The target is a response regulator receiver protein from Nitratidesulfovibrio.

Target sequence: MWMTSVLVFDTDTSFARHVAELLGGGGSACVVAAEPDDARRLLATGGFSVFLFGCAEGPPCPLGLLDSARRLAPHMGVILMVRPDQVRLSIQCMKRGIDDDILIPFDMDSMLRKVASVAQRRRLAPPSALATGSGAPGSRDAS

Starting binder: HEREEREREEREERERRERRERMARRFRRHVKIFLAELEMMLKNGNLSKDEIEELIDITNFLLEKFKNYPEIYEKLKKALEALEKLKKQ

This is the structural model for those sequences.
């Protein structure tokens, strides 16, 4: 049985809960992390296919949480929720190898398709692709 | 039998390539916007040391990604030079 389990974090907790409600209506099992430490504890359980990360209230953004996600849940997909004006956040997350992003505002169908697509790619990906190929094309020789 | 597998593999490869191209186009657009914002920030001169270090980090990352795009690369190099001068002040 393949059910998509989603962890949601955003610095705007009300927005994160709203996103989780929408995803739940679409059949996903969603958990909202209220703070970065809550998110880290939940990531350590290993029970999520996708992590939705956002910083709707703006800087400072807890980017270290993305590093934690890769360390604690290496098979999990990561999707950035981002406004069009948050260009630096988008680039910083791309640098950290997120799987995809979605622009705010989004409709439910777009989010559901994105979550399913990322979860499927991560489930089917070979281990070397998880370590090296999860970013923008042409990423090499990074140190 | 073999024809069907080949056609499926070709479709899957085309889909992967199209996805990569869409992501690359979005990323290039983000970089152009970043450069425009950086130019404005450099003109205003109100960058903190933490902001300057963040911008240098982003710019260095982008230089590596855009080695094969001369116009973007040269703009990034000029921005890095300006940021490094500000860091030393």
């Amino acid at each position: 049985m393949w059910m998509t389990s989603v962890l949601v974090f955003d610095t705007d907790t009300s927005f994160a809960r709203h996103v989780a409600e929408l995803l739940g209506g679409g059949g996903s099992a969603c958990v909202v992390a209220a703070e970065p430490d809550d998110a880290r504890r939940l990531l350590a359980t290993g029970g999520f296919s996708v992590f939705l990360f956002g910083c709707a209230e703006g800087p400072p953004c807890p980017l270290g949480l993305l590093d934690s996600a890769r360390r604690l849940a290496p098979h999990m997909g990561v999707i950035l929720m981002v406004r069009p004006d948050q260009v630096r956040l988008s680039i910083q997350c791309m640098k950290r190898g997120i799987d995809d992003d979605i622009l705010i505002p989004f409709d439910m169908d777009s989010m559901l398709r994105k979550v399913a697509s990322v979860a499927q790619r991560r489930r089917l990906a070979p281990p070397s692709a998880l370590a090296t190929g999860s970013g923008a094309p042409g990423s090499r020789d990074a140190s | 039998h073999e024809r069907e597998e080949r056609e499926r593999e070709e479709r899957e490869e085309r889909e992967r390539r199209e996805r990569r191209e869409r992501m690359a186009r979005r990323f290039r657009r983000h970089v152009k916007i970043f450069l425009a914002e950086l130019e404005m920030m450099l003109k205003n001169g109100n960058l903190s040391k933490d902001e300057i270090e963040e911008l240098i980090d982003i710019t260095n990352f982008l230089l590596e990604k855009f080695k094969n795009y001369p116009e973007i690369y040269e703009k990034l190099k000029k921005a890095l030079e300006a940021l490094e001068k500000l860091k030393k002040q």

All structures and binding outcomes here are computed predictions, not measurements.

## Candidate 1

R16E and L38V replace two residues in the binder's first helix, neither in steady contact with the target. Does this variant hold on as well as before?

Result: Yes, and it is predicted to hold better. Glu16 and Val38 make no steady contact either, so the interface does not explain the gain. Both are carried forward in the best design so far.

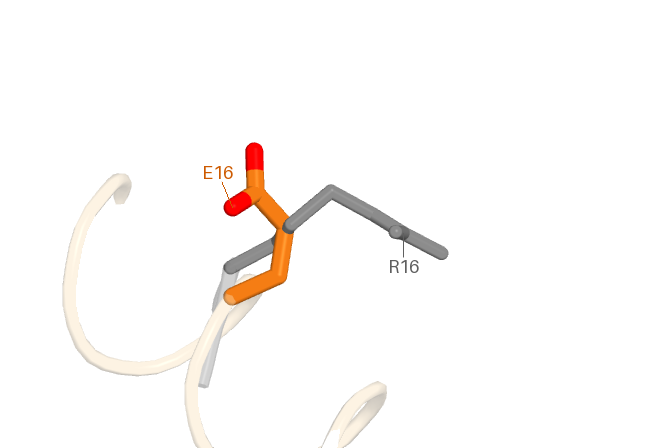
R16E, with no target residue near enough to draw; close-ups show old side chains gray, new ones orange and target residues blue. Dashes in these pictures mark polar contacts in a single prediction; the description keeps to bonds found in a majority of the models.

## Candidate 2

Consider F34W and F61W. Phe34, in the first helix, rests against the target's Arg88 and Ile91; Phe61, in the second, against its Ile91 and Lys95. Is binding raised, lowered or preserved?

Result: Lowered, in the prediction. Trp34 keeps both partners, but Trp61 trades Ile91 for the target's Met94. The binder shifts, and its Ile58 and Leu62 also leave Ile91. The larger rings may crowd this hydrophobic patch.

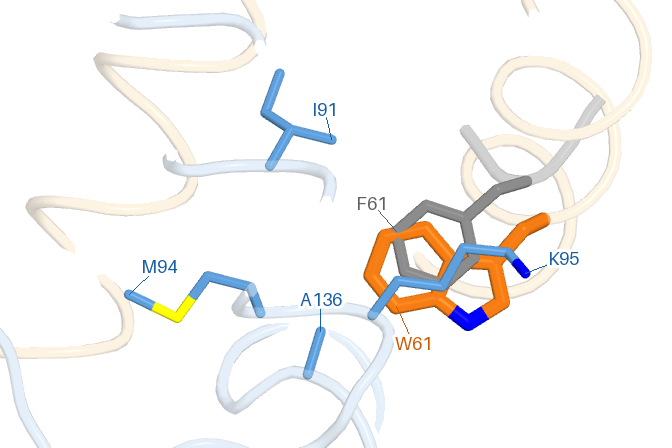
F61W with target Ile91, Met94 and Lys95.

## Candidate 3

F27A and F34L shrink two first-helix residues: Phe27 touches the target's Met94, and Phe34 its Arg88 and Ile91. How would you characterise the effect?

Result: Very unfavourable: predicted binding suffers greatly. No reliable pose emerges, perhaps because too much hydrophobic surface is removed.

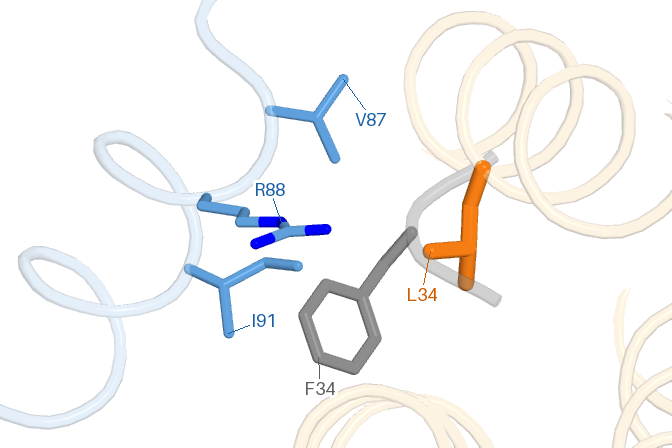
F34L with target Val87, Arg88 and Ile91.

## Candidate 4

If we introduce F27I, against the target's Met94, and F61Q, against its Ile91 and Lys95, does binding go down?

Result: Yes, it is predicted to drop sharply, and the binder cannot be placed with confidence. Polar glutamine may cover Ile91 poorly, and isoleucine's branching near the backbone may strain the helix.

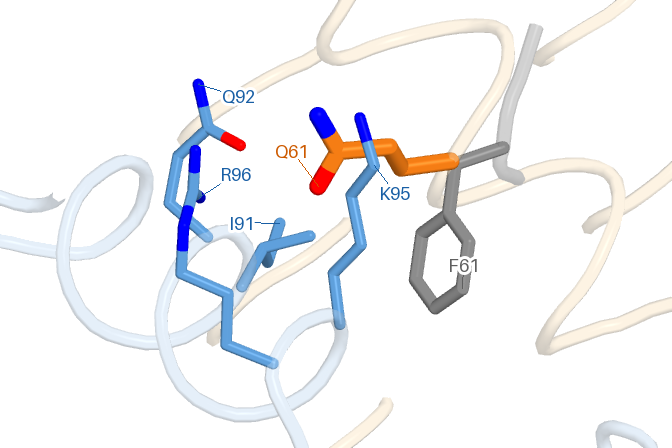
F61Q overlaid near target Ile91, Gln92 and Lys95.

## Candidate 5

In the second helix, Glu54 and Asp57 form salt bridges with the target's Arg88 and Lys95, respectively. What would you expect from E54Q with D57Y?

Result: Probably much weaker binding, with no dependable pose. Neutral side chains cannot form salt bridges, a likely reason for the loss.

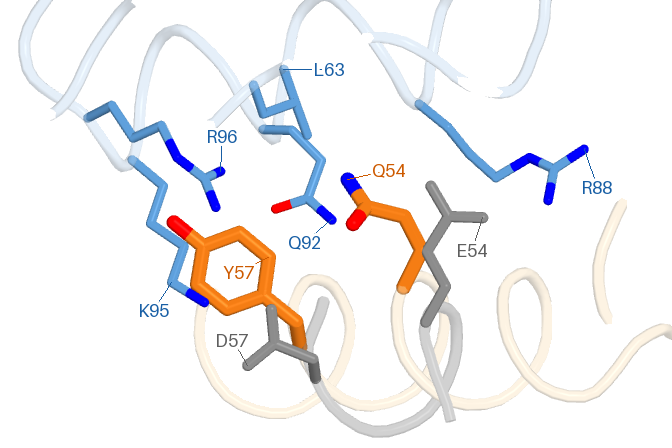
E54Q and D57Y overlaid near target Arg88, Gln92 and Lys95.

## Candidate 6

E18V and F27L both lie in the first helix. Glu18 has no steady target contact, while Phe27 touches the target's Met94. Should this pair be adopted?

Result: Yes; it greatly boosts predicted binding. Val18 makes no steady contact, but Leu27 reaches both Met94 and Ile91 on the target. The binder shifts, bringing its Arg26 onto Met94 and its His30 onto Ile91 and Met94. Leucine may let the helix settle closer, though Val18 could also contribute. Both substitutions join the best design so far.

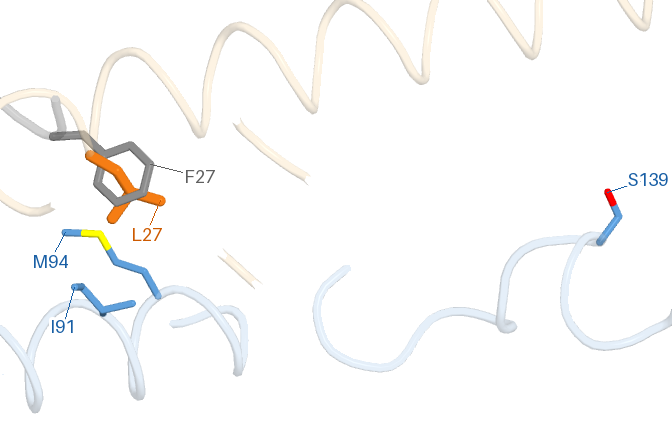
F27L with target Ile91 and Met94.

## Candidate 7

His30, in the first helix, now touches the target's Val87, Ile91 and Met94, while Glu54 pairs with its Arg88. With H30T and E54T, does the binder hold on as well?

Result: No, it is predicted to hold less well. Thr30 retains only Ile91, and Thr54 merely grazes the target's Gln92. The binder's Arg26 also loses Met94, and its Leu27 loses Ile91. Threonine seems too short for these roles, and it lacks glutamate's charge.

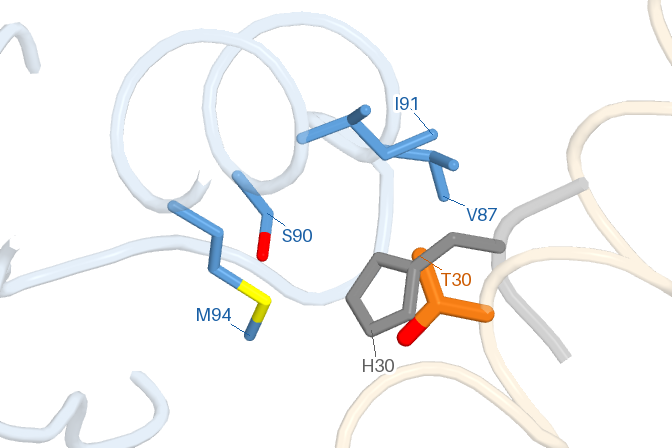
H30T with target Val87, Ser90, Ile91 and Met94.

## Candidate 8

Consider F34V and F61W, replacing the rings that cover the target's Ile91 and meet its Arg88 and Lys95, respectively. Does binding rise, fall or stay level?

Result: It falls steeply in the prediction. Val34 only brushes the target's Val87, while Trp61 keeps its partners and adds Met94. The binder's His30 gains a hydrogen bond to the target's Ser90, but its Leu27, Met41 and Ile58 each lose a contact. Valine probably leaves a gap.

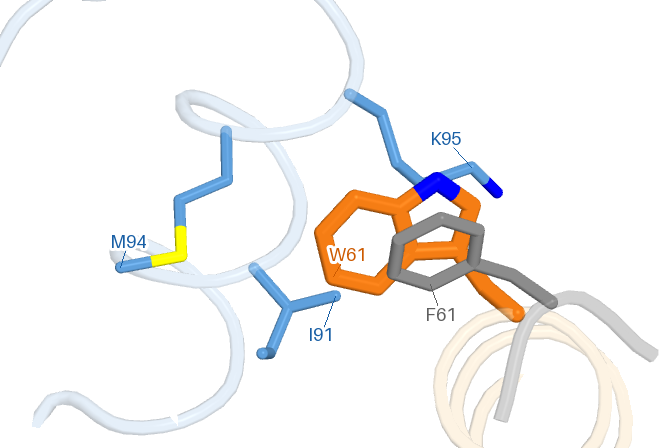
F61W with target Ile91, Met94 and Lys95.

## Candidate 9

F34K replaces the ring against the target's Arg88 and Ile91, and D57G the acid paired with its Lys95. How would you describe the effect?

Result: Strongly unfavourable for predicted binding, leaving no trustworthy pose. Lysine would bring positive charge beside Arg88, while glycine removes a salt bridge and may loosen the helix.

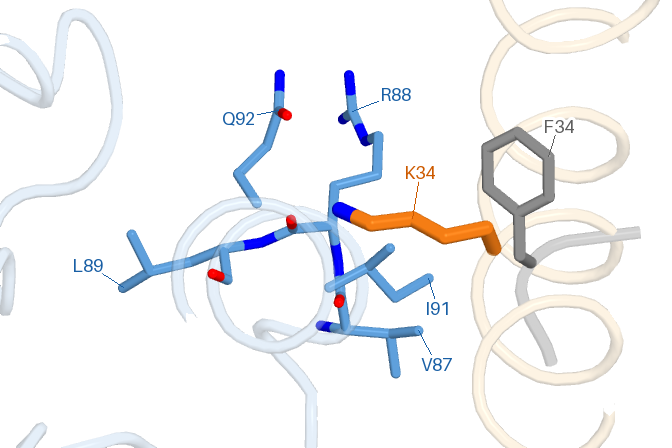
F34K overlaid near target Val87, Arg88 and Ile91.

## Candidate 10

Glu37, in the first helix, forms a salt bridge with the target's Arg88; Leu62, in the second, touches its Ile91. If we introduce E37P and L62E, does binding go down?

Result: Yes, steeply in the prediction, and the pose is uncertain. Proline tends to break helices, and glutamate would put charge against a hydrophobic residue. Either could be responsible.

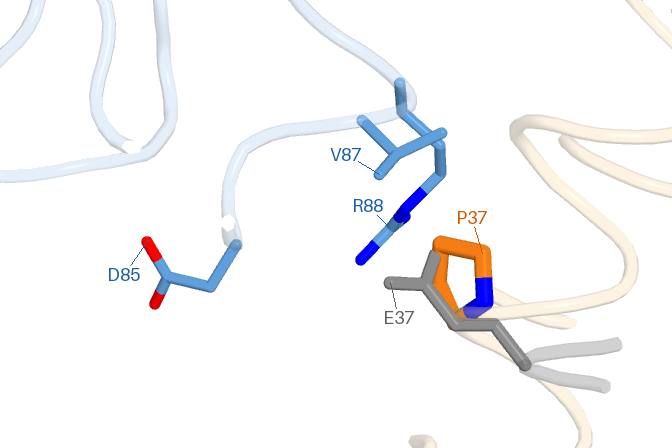
E37P overlaid near target Asp85, Val87 and Arg88.

## Candidate 11

F34L and M41A alter two first-helix residues lying against the target's Arg88; Phe34 also touches its Ile91. What would you expect them to do?

Result: Probably weaken binding greatly. Leu34 keeps only Ile91, and Ala41 has no steady contact. The binder shifts: its His30 hydrogen-bonds to the target's Ser90 and its Glu51 pairs with Arg88, but its Leu27 leaves Ile91. The new polar contacts apparently cannot replace the lost packing.

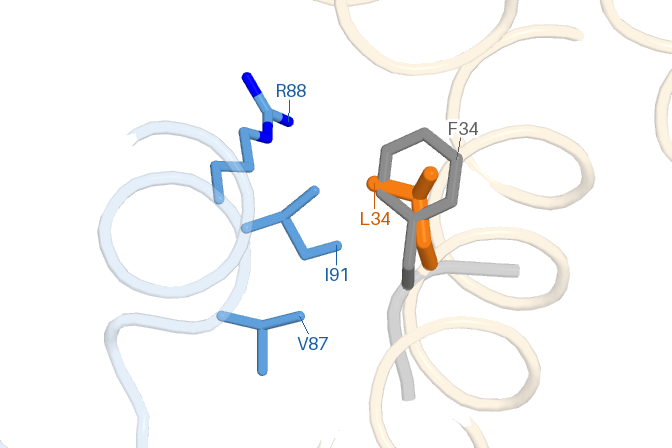
F34L with target Val87, Arg88 and Ile91.

## Candidate 12

M41W enlarges a residue touching the target's Arg88, and F61Y adds a hydroxyl to the ring against its Ile91 and Lys95. Should they be carried forward?

Result: No; they undermine predicted binding. Both new residues keep the old partners, yet the binder's Leu27 loses Ile91. Extra bulk may disturb the fit, though the contacts explain little more.

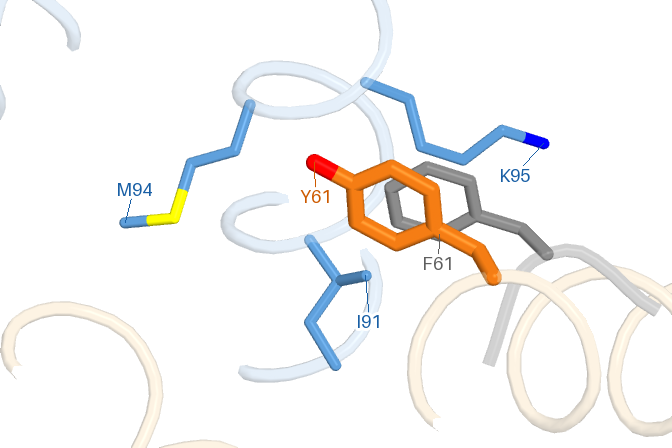
F61Y with target Ile91, Met94 and Lys95.

## Candidate 13

Phe34 lies against the target's Arg88 and Ile91, and Glu37 pairs with the same arginine. Does the F34Q and E37L variant hold on as well?

Result: No, it is predicted to hold far less well, without a convincing pose. The likely problem is mismatched chemistry: a polar group faces Ile91, and a hydrophobic one replaces Arg88's charge partner.

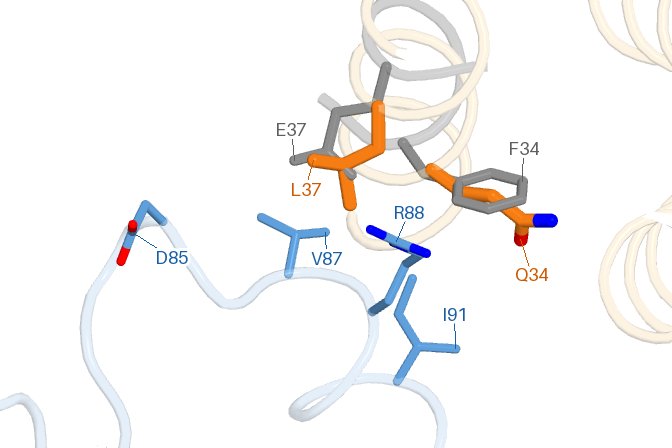
F34Q and E37L overlaid near target Val87, Arg88 and Ile91.

## Candidate 14

Consider E54Q, at a salt bridge to the target's Arg88, and L62I, against its Ile91. Do they raise, lower or preserve binding?

Result: They lower predicted binding greatly. Gln54 hydrogen-bonds to Arg88, and Ile62 still touches Ile91. The pose shifts, placing the binder's Arg26 against the target's Asp101 and its Arg19 against the target's like-charged Arg121. The missing salt bridge and this repulsion may both matter.

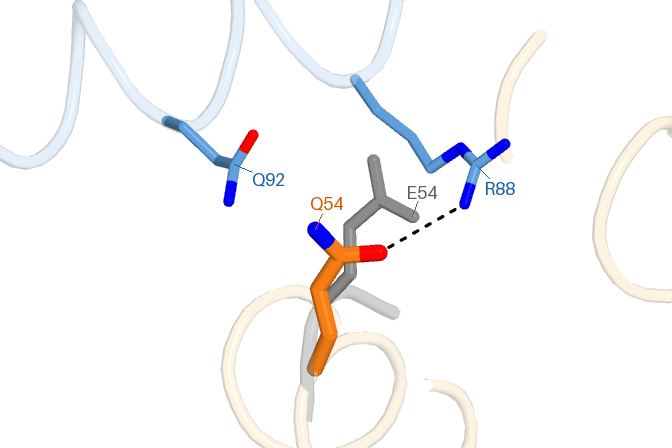
E54Q overlaid near target Arg88 and Gln92.

## Candidate 15

Met41 rests against the target's Arg88, and Glu54 pairs with its charge. How would you characterise M41R with E54F?

Result: Very unfavourable in the prediction, with no reliable placement. Arg88 would lose an acidic partner and gain a positive neighbour, which probably repels it.

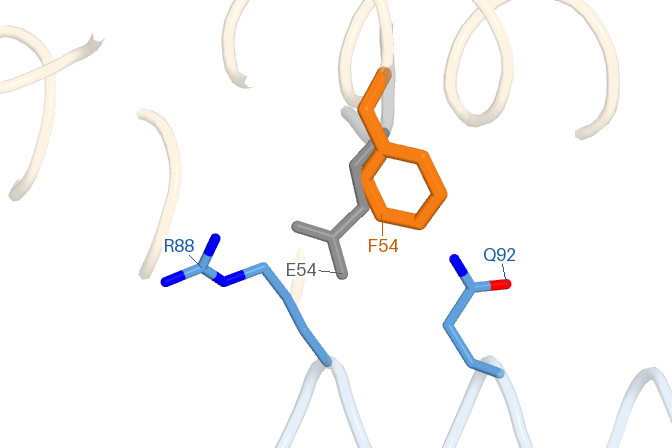
E54F overlaid near target Arg88 and Gln92.

## Candidate 16

Arg26, in the first helix, touches the target's Met94, and Leu62 its Ile91. If we introduce R26W and L62M, does binding go down?

Result: Yes, the predicted drop is large. Met62 keeps Ile91, and Trp26 meets the target's Ser90, Ile91 and Met94 and hydrogen-bonds to its Asp101. However, the binder's Leu27 loses both partners and its His30 loses Met94. Tryptophan seems to gain contacts by displacing its neighbours.

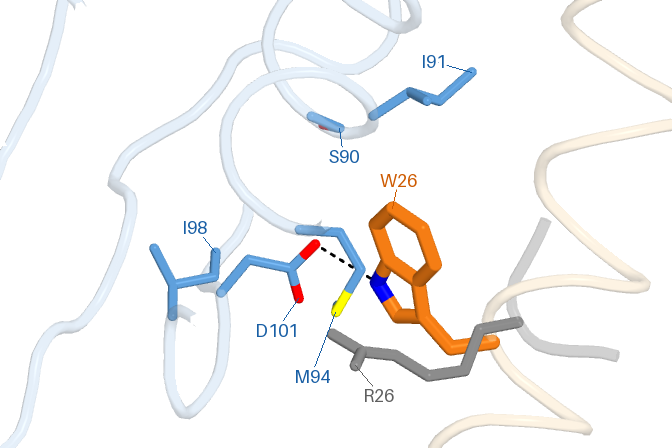
R26W with target Ser90, Ile91, Met94 and Asp101.

## Candidate 17

Ile33, in the first helix, touches the target's Val87, and Phe61 its Ile91 and Lys95. What would you expect from I33R with F61R?

Result: Probably far weaker binding. The binder adopts a different pose, with Arg33 against the target's Asp85 and near its like-charged Arg83. Arg61 pairs with the target's Asp101 and touches its Leu103. Charged side chains apparently suit the original hydrophobic patch poorly.

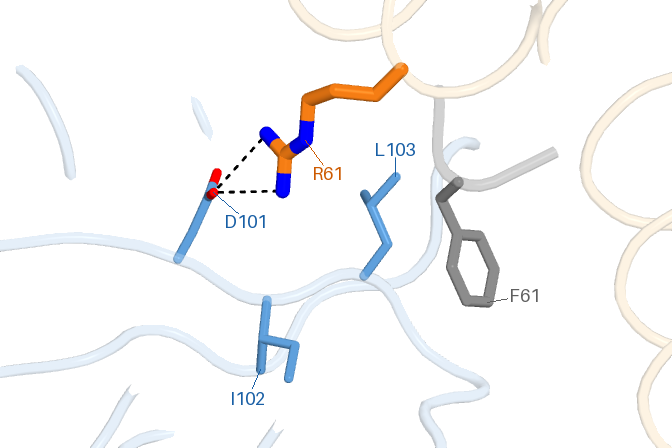
F61R overlaid near target Asp101, Ile102 and Leu103.

## What the predictions favour

Candidate 6 is the best overall, carrying R16E, E18V, F27L and L38V, and is predicted to bind far better than the start.

Final binder: HEREEREREEREEREERVRRERMARRLRRHVKIFLAEVEMMLKNGNLSKDEIEELIDITNFLLEKFKNYPEIYEKLKKALEALEKLKKQ

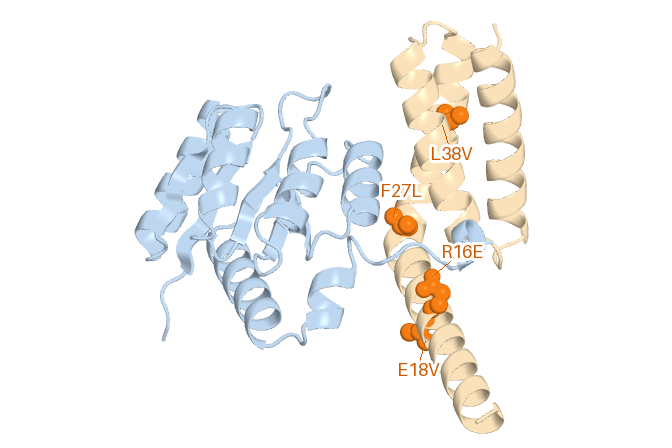
The final complex, with the target pale blue, the binder pale orange and the substituted side chains as orange spheres.

The predictions favour close, largely hydrophobic packing around the target's helical Ile91. The binder surrounds it with Leu27, His30, Phe34, Ile58, Phe61 and Leu62. Its Met23, Arg26, Leu27 and His30 cover the target's Met94, while His30 and Ile33 meet the target's Val87. Leucine fares best among the residues tried at 27, and phenylalanine at 34 and 61.

The target's positive charges favour acidic partners: the binder's Glu37 and Glu54 for Arg88, with Met41 packed alongside, and its Asp57 for Lys95.

Substitutions come in pairs, so individual preferences remain inferences. Still, the predictions argue against shrinking or enlarging the two central phenylalanines, placing charge against the hydrophobic patch, removing the acids, or putting proline or glycine in the helices. They also disfavour new contacts that come at the expense of existing packing on Ile91 and Met94.